# Minibinder variants against an ADF-H domain-containing protein

The target is an ADF-H domain-containing protein from Dikarya.

Target sequence: MADVTDPKINEAYEDVRSNKSDTNWVLIDYESDRSDKLVVTKSGSGGLEELREALDTNNASYAYARVTYSNDKESQREKFIFIVWIGPGCKVMRKAKISVHAADVKTVLRVYSIEVAAREKDDLNEEPIVVRLRKAGGASYDGV

Starting minibinder sequence: SAEERLFAALSRLSPRERRRSIRAIIEHNVRGLDRAVARGGERGERRAREIERFLASLLAFAEQ

All structures and binding outcomes described here are computed predictions, not measurements.

## Helix 2 and the target's strand and helical surfaces

The first candidate carries Asp34 to Val and Val37 to Ile, both in the binder's helix 2, and is predicted to bind far more tightly than the starting design. Asp34 forms salt bridges with target Lys95 and Arg119, whereas Val34 rests against target Ala117, on a strand, and Arg119, in a loop. Position 37 moves its contacts along that strand, from target Ala117 and Arg119 to Glu115 and Ala117.

Elsewhere, binder Arg23 gains contact with target Val92, and binder Ile26 takes over from Val30 against target Val92 and Ala96. Binder Glu63 also no longer lies near the like charge of target Asp36. Nonpolar packing may seat the helix better than the salt bridges do, although this comparison cannot separate the mutations. Both are carried forward.

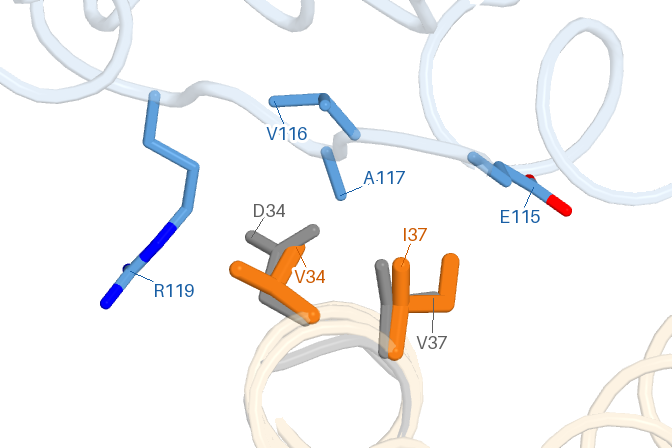
Asp34 to Val and Val37 to Ile, with the old binder laid onto the new pose, old side chains in gray, new ones in orange, and target Glu115, Val116, Ala117 and Arg119 in blue. Here and below, any dashes link polar atoms that lie close in one sampled model; a bond that most other predictions lack is treated as absent in the text.

Val34 to Met is predicted to weaken binding relative to the best design so far. Methionine keeps the contact with target Arg119 and reaches Ile86 and Lys95, but gives up Ala117. Since both side chains are nonpolar, shape probably matters: compact valine may fit against the strand better than a long, flexible chain. Val34 stays.

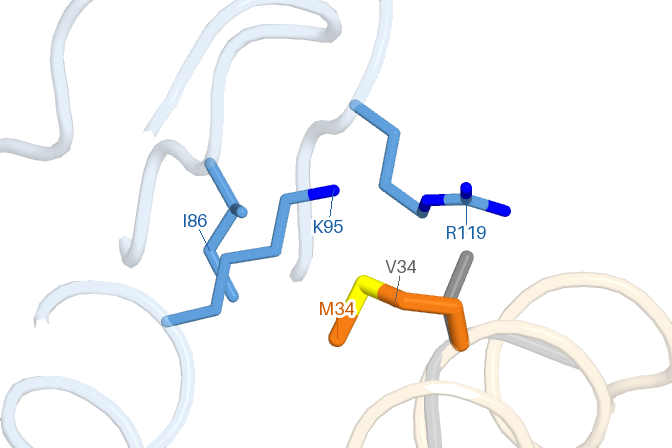
Val34 to Met beside target Ile86, Lys95 and Arg119, with the old binder laid onto the new pose.

With Ile26 to Val, also in helix 2, predicted binding is much weaker. Ile26 lies on a nonpolar helical patch formed by target Val92, Met93 and Ala96. The variant cannot be placed reliably on the target, so its contacts are unknown. Valine is only one carbon smaller, which suggests that the full reach of isoleucine matters here, and Ile26 is kept.

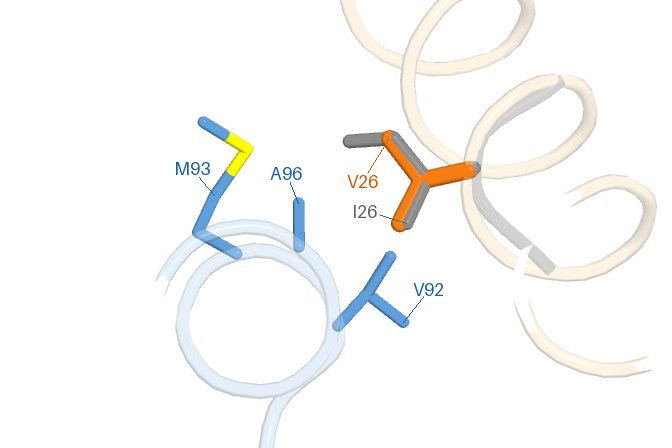
Ile26 to Val, with the variant overlaid on the earlier design's pose beside target Val92, Met93 and Ala96.

A candidate combining Val34 to Tyr with Glu52 to Ser, in helix 3, is far inferior by the score. Tyr34 retains the contacts with target Ala117 and Arg119 and adds Ile86, while both glutamate and serine at position 52 only graze target Ser99 and Val100. The contacts alone do not explain the drop. An aromatic ring may be too bulky for position 34, in line with the methionine result, but the serine could also contribute. Neither mutation is retained.

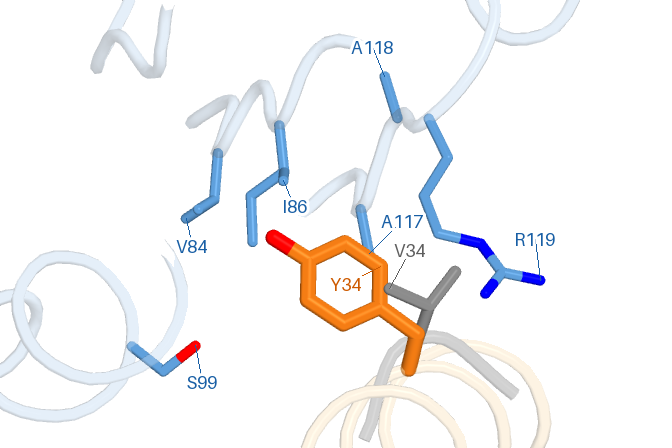
Val34 to Tyr among target residues including Ile86, Ser99, Ala117 and Arg119.

Pairing Ile26 to Val with Val30 to Lys is computed to be strongly unfavorable. In the best design so far, Ile26 covers target Val92, Met93 and Ala96, and Val30 leans against target Lys95. The variant yields no dependable bound arrangement. A lysine at position 30 could repel target Lys95, but Ile26 to Val is already very damaging alone, so the lysine's own effect is unresolved. Both mutations are dropped.

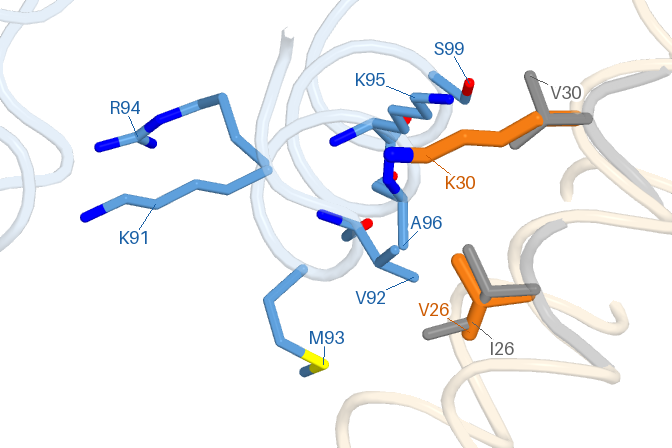
Ile26 to Val and Val30 to Lys, overlaid on the earlier design's pose near target Val92, Met93, Lys95 and Ala96.

## Around target Val92 and Met93

The candidate with Arg23 to Asn, in helix 2, is predicted to bind more tightly. Both side chains contact target Val92, so the position keeps its partner. The differences lie nearby, where binder Leu59 gains contact with target Met93 and binder Ile26 loses it. A shorter, neutral residue may let the helices settle more comfortably on this nonpolar patch, though the contacts do not establish the cause. Asn23 joins the best design so far.

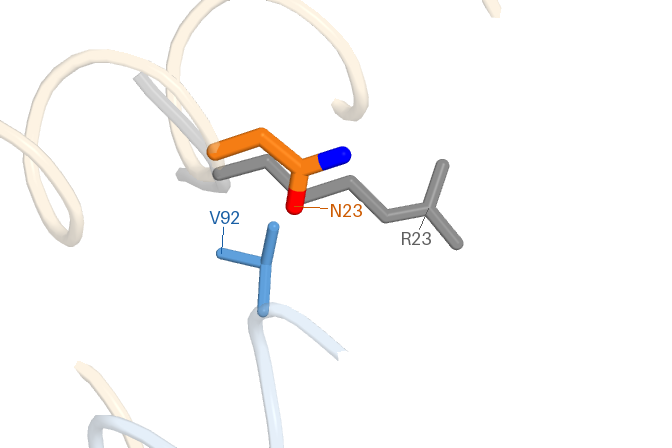
Arg23 to Asn next to target Val92.

Ala62 to Leu, in helix 3, leaves predicted binding about the same. Alanine only brushes target Met93, and leucine makes fuller contact with it. However, binder Leu59 loses target Met93, binder Glu27 loses target Val92, and the salt bridge from binder Glu63 to target Lys97 disappears. The added packing appears to be offset by these losses, and Ala62 remains.

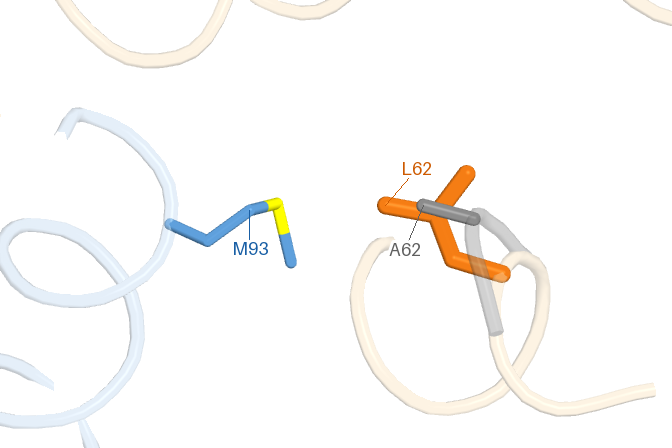
Ala62 to Leu next to target Met93.

## Around target Glu115 and its strand

Glu52 to Arg is predicted to strengthen binding. From this helix 3 position, glutamate makes only marginal contact with target Ser99 and Val100. Arginine forms a hydrogen bond to the backbone of target Ser99 and a salt bridge with target Glu115, interactions suited to its long side chain and positively charged tip. It also approaches the like charge of target Lys106, but the new polar contacts seem to outweigh that cost. Arg52 is carried forward.

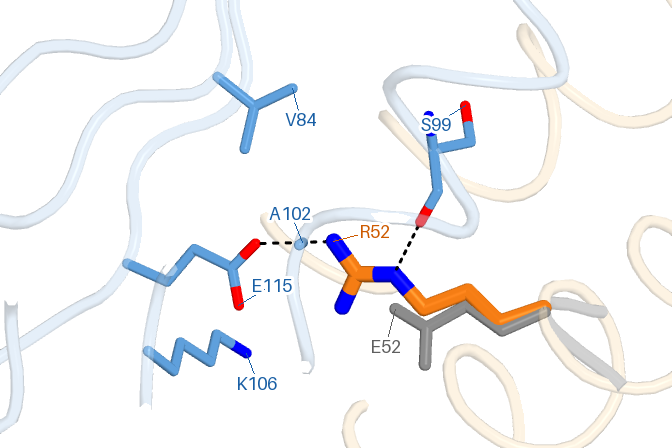
Glu52 to Arg with target Val84, Ser99, Ala102, Lys106 and Glu115.

Predicted binding is far weaker when Val34 to Gln is combined with Ile37 to Arg. Gln34 stays against target Ala117 and Arg119, hydrogen bonding to Arg119 and to the backbone of Ala117. Ile37 lies along target Glu115, Val116 and Ala117; Arg37 loses Val116, forms a salt bridge with Glu115 and comes close to the positive target Lys106. Binder Arg52 loses its hydrogen bond to target Ser99, and binder Glu27 and Val30 lose target Val92 and Ile86, respectively.

New polar bonds therefore do not guarantee a gain. They may fail to repay the cost of removing water from these side chains, and Arg37 may compete with Arg52 for target Glu115. The separate effects are unknown, and neither mutation is kept.

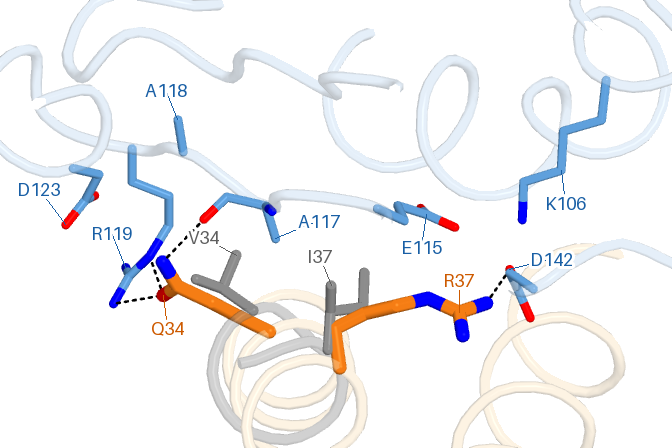
Val34 to Gln and Ile37 to Arg near target residues including Lys106, Glu115, Ala117 and Arg119.

Ile37 to Val, which restores the starting residue, is about level by the score. Valine covers the same stretch of target Glu115, Val116 and Ala117, and gains a backbone hydrogen bond with target Arg132. Either branched nonpolar residue appears adequate here. This suggests that Asp34 to Val supplies most of the gain in the first candidate, although positions 23 and 52 now differ as well. The best design so far keeps Ile37.

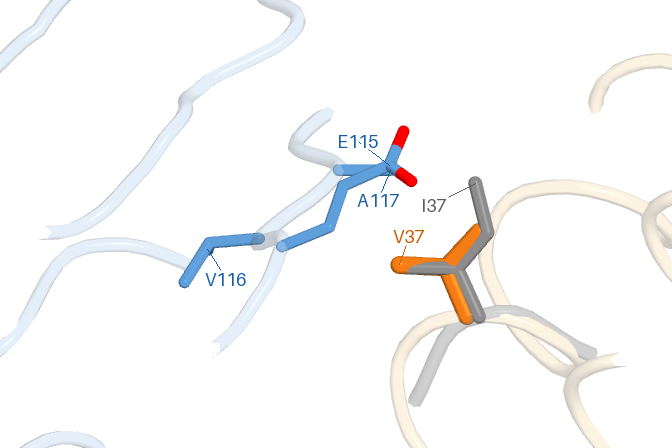
Ile37 to Val alongside target Glu115, Val116 and Ala117.

## The target's helical face and nearby binder positions

Leu55 to Pro, in helix 3, is predicted to weaken binding greatly. Leu55 has only glancing contact with target Ala96, Ser99 and Val100, and the proline variant has no trustworthy placement on the target. Proline lacks the backbone amide hydrogen needed for regular helical bonding. A distorted helix 3 is thus a plausible cause, on top of whatever is lost with the leucine side chain. Leu55 is retained.

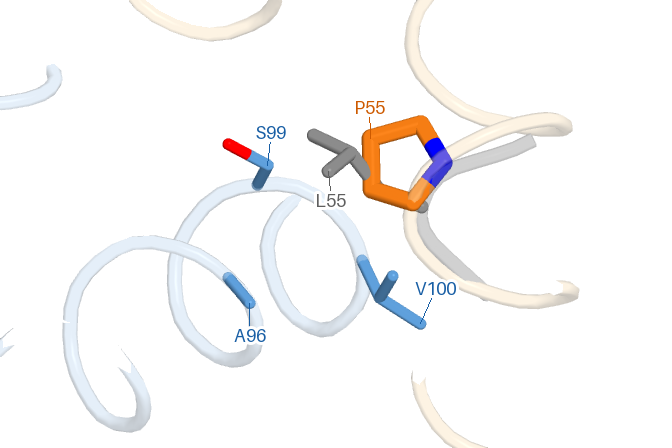
Leu55 to Pro opposite target Ala96, Ser99 and Val100.

The Glu27 to Trp candidate is predicted to bind more weakly. From helix 2, Glu27 touches target Val92 and Lys95 and pairs with the charge of the lysine. Tryptophan still lies against Lys95 but loses both the salt bridge and the Val92 contact. Its larger surface apparently does not compensate for a well-placed negative charge, so Glu27 stays.

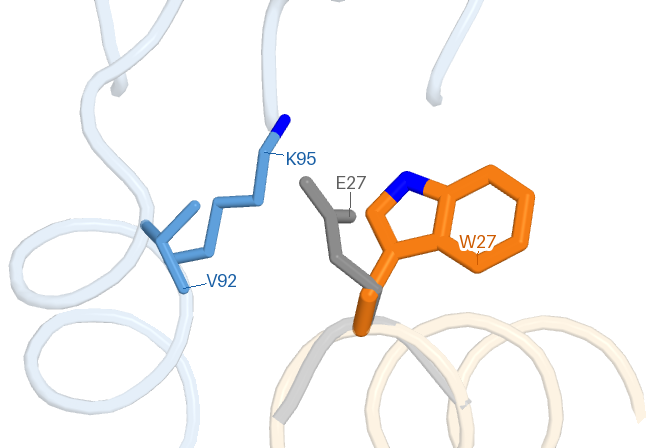
Glu27 to Trp with target Val92 and Lys95.

Phe61 to Tyr is computed to be roughly neutral. Neither residue at this helix 3 position contacts the target consistently. The mutation preserves the aromatic ring and adds a hydroxyl that seems to find no partner across the interface. Phe61 is kept.

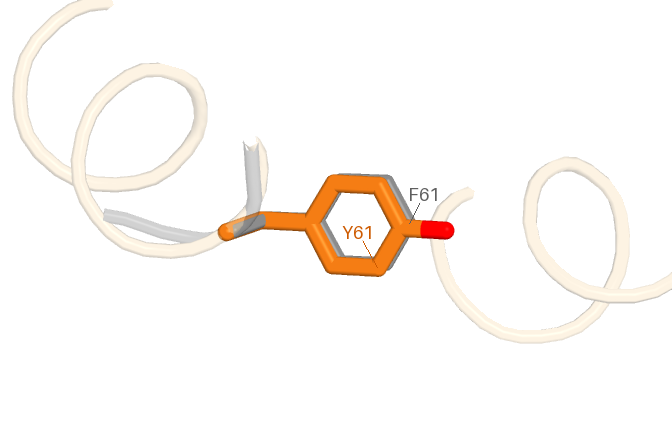
Phe61 to Tyr, with no target residue near enough to be drawn.

Ile26 to Leu is inferior by the score to the best design so far. Both residues contact target Val92 and Ala96, so a change of partners cannot account for the result. Leucine has the same size as isoleucine but branches farther from the backbone, and it may fit the patch less closely. Together with the valine result, this suggests a need for both the size and the shape of Ile26, which is retained.

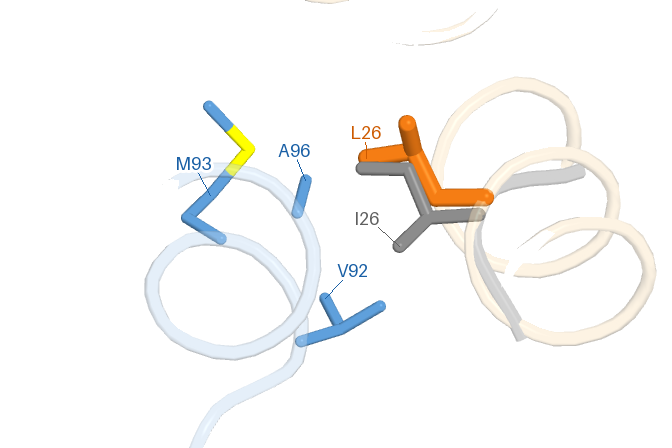
Ile26 to Leu against target Val92, Met93 and Ala96.

With Ile26 to His, the binder is predicted to bind far more weakly. Histidine still meets target Val92 and Ala96, but the binder sits differently on the target. Along helix 2, Glu27, Val30 and Arg31 lose their packing against target Lys95, Ile86 and Arg119, respectively. A flat, polar ring probably matches the nonpolar patch poorly, and the mismatch seems to spread along the helix. The mutation is not adopted.

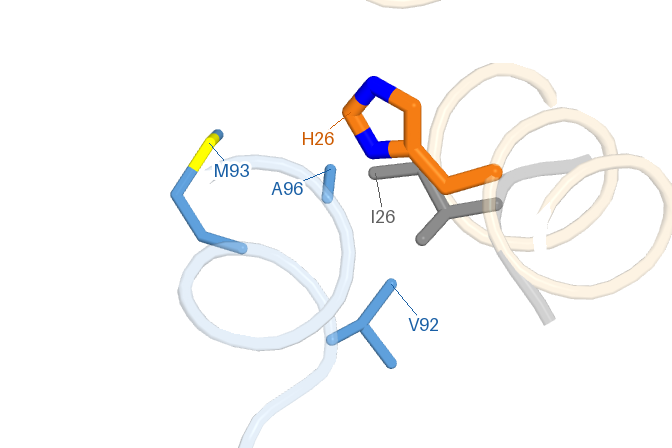
Ile26 to His against target Val92, Met93 and Ala96.

## The Arg119 loop, the Ser99 region and binder helix 1

Arg31 to Phe, in helix 2, makes little difference to predicted binding. Arg31 rests against target Arg119 despite their shared positive charge. Phenylalanine keeps that contact and removes the like-charge pairing, yet brings no clear benefit. Any repulsion may be mild to begin with, since arginine groups can stack while water screens their charges. Arg31 remains.

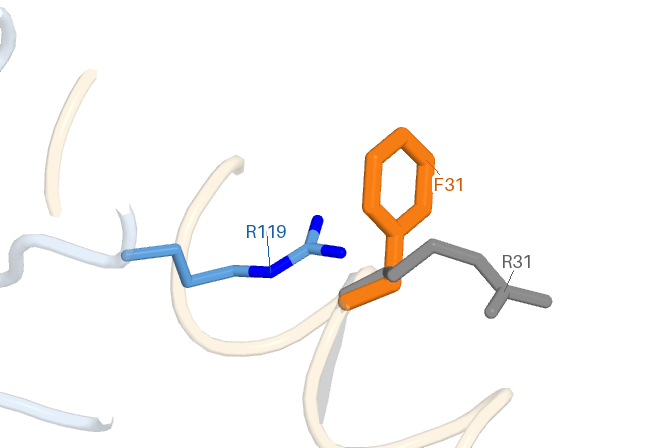
Arg31 to Phe beside target Arg119.

Arg52 to Asn is computed to be unfavorable. The hydrogen bond to the backbone of target Ser99 and the salt bridge with target Glu115 are lost, and asparagine only skims target Ser99 and Val100, as glutamate and serine do. Moving a positive charge away from target Lys106 evidently does not make up for this. The comparison supports a role for arginine's length and charge, and Arg52 stays.

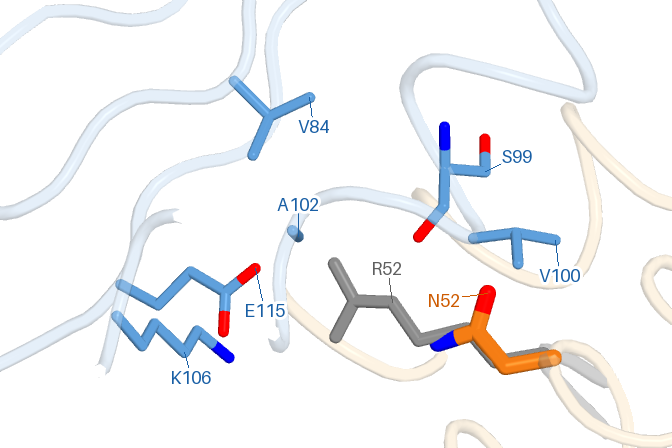
Arg52 to Asn among target residues including Ser99, Val100, Lys106 and Glu115.

Predicted binding is weaker with Leu55 to Ala. Leucine lightly contacts target Ala96, Ser99 and Val100, and alanine no longer reaches Ser99. Farther away, binder Glu27 loses target Val92 and binder Leu59 loses target Met93. Alanine suits helices well, so the likelier cause is lost bulk that helps position neighboring residues. Proline would add backbone strain, consistent with its larger effect. Leu55 is kept.

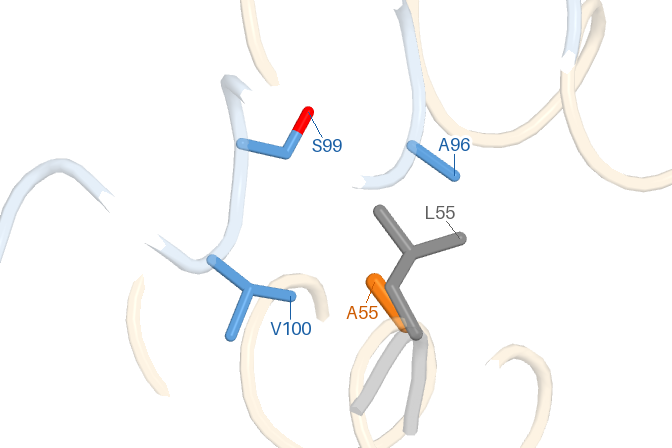
Leu55 to Ala opposite target Ala96, Ser99 and Val100.

The candidate with Ala2 to Glu is predicted to bind about as tightly as the best design so far. Position 2 lies at the beginning of helix 1, where neither side chain has a persistent contact with the target. The added charge presumably has little to act on, and Ala2 is left in place.

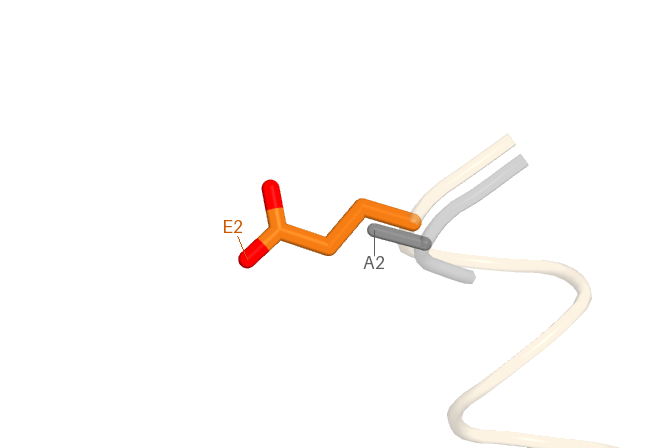
Ala2 to Glu, with no target residue close enough to appear.

## The interface as a whole

The best design overall combines Arg23 to Asn, Asp34 to Val, Val37 to Ile and Glu52 to Arg. It is predicted to bind far more tightly than the starting design, and its interface is modelled with confidence.

Final minibinder sequence: SAEERLFAALSRLSPRERRRSINAIIEHNVRGLVRAIARGGERGERRAREIRRFLASLLAFAEQ

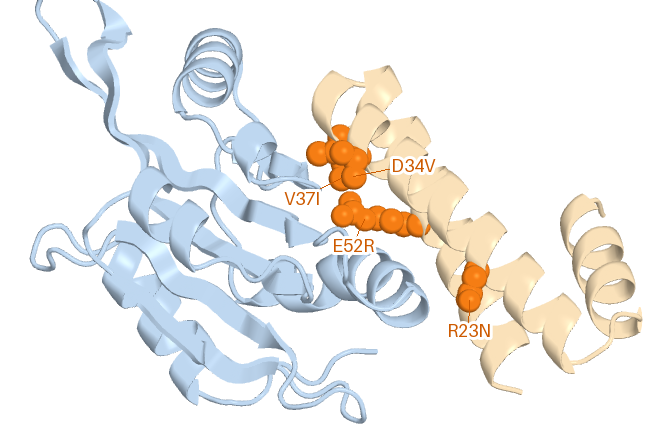
The whole final complex, with the target in pale blue, the binder in pale orange and side chains that differ from the start as orange spheres.

The predictions favor a row of closely fitting nonpolar side chains along binder helix 2. Position 26 prefers isoleucine against target Val92 and Ala96, and position 34 prefers compact valine against target Ala117 and Arg119. Position 37 accepts isoleucine or valine along the target strand from Glu115 to Ala117. Between these, binder Val30 meets target Ile86 and Lys95, and binder Leu33 meets target Ser99. On helix 3, Ala56 touches target Val100, and Leu59 spans target Met93, Ala96, Lys97 and Val100. No candidate varies position 30, 33, 56 or 59 alone, so their preferences remain open.

Around this packing, the predictions favor glutamate at position 27 for target Lys95, and arginine at position 52 for target Glu115 and the Ser99 backbone. Binder Glu63 adds a modelled salt bridge with target Lys97. Asparagine is preferred to arginine at position 23, and leucine is favored at position 55 despite its slight direct contact. The mutations tried at positions 2, 31, 61 and 62 make little difference.

The predictions argue against shortening, reshaping or adding polarity to Ile26, placing long or bulky residues at position 34, and making positions 34 and 37 polar together. They also disfavor giving up the salt bridges at positions 27 and 52, or putting a small or helix-breaking residue at position 55.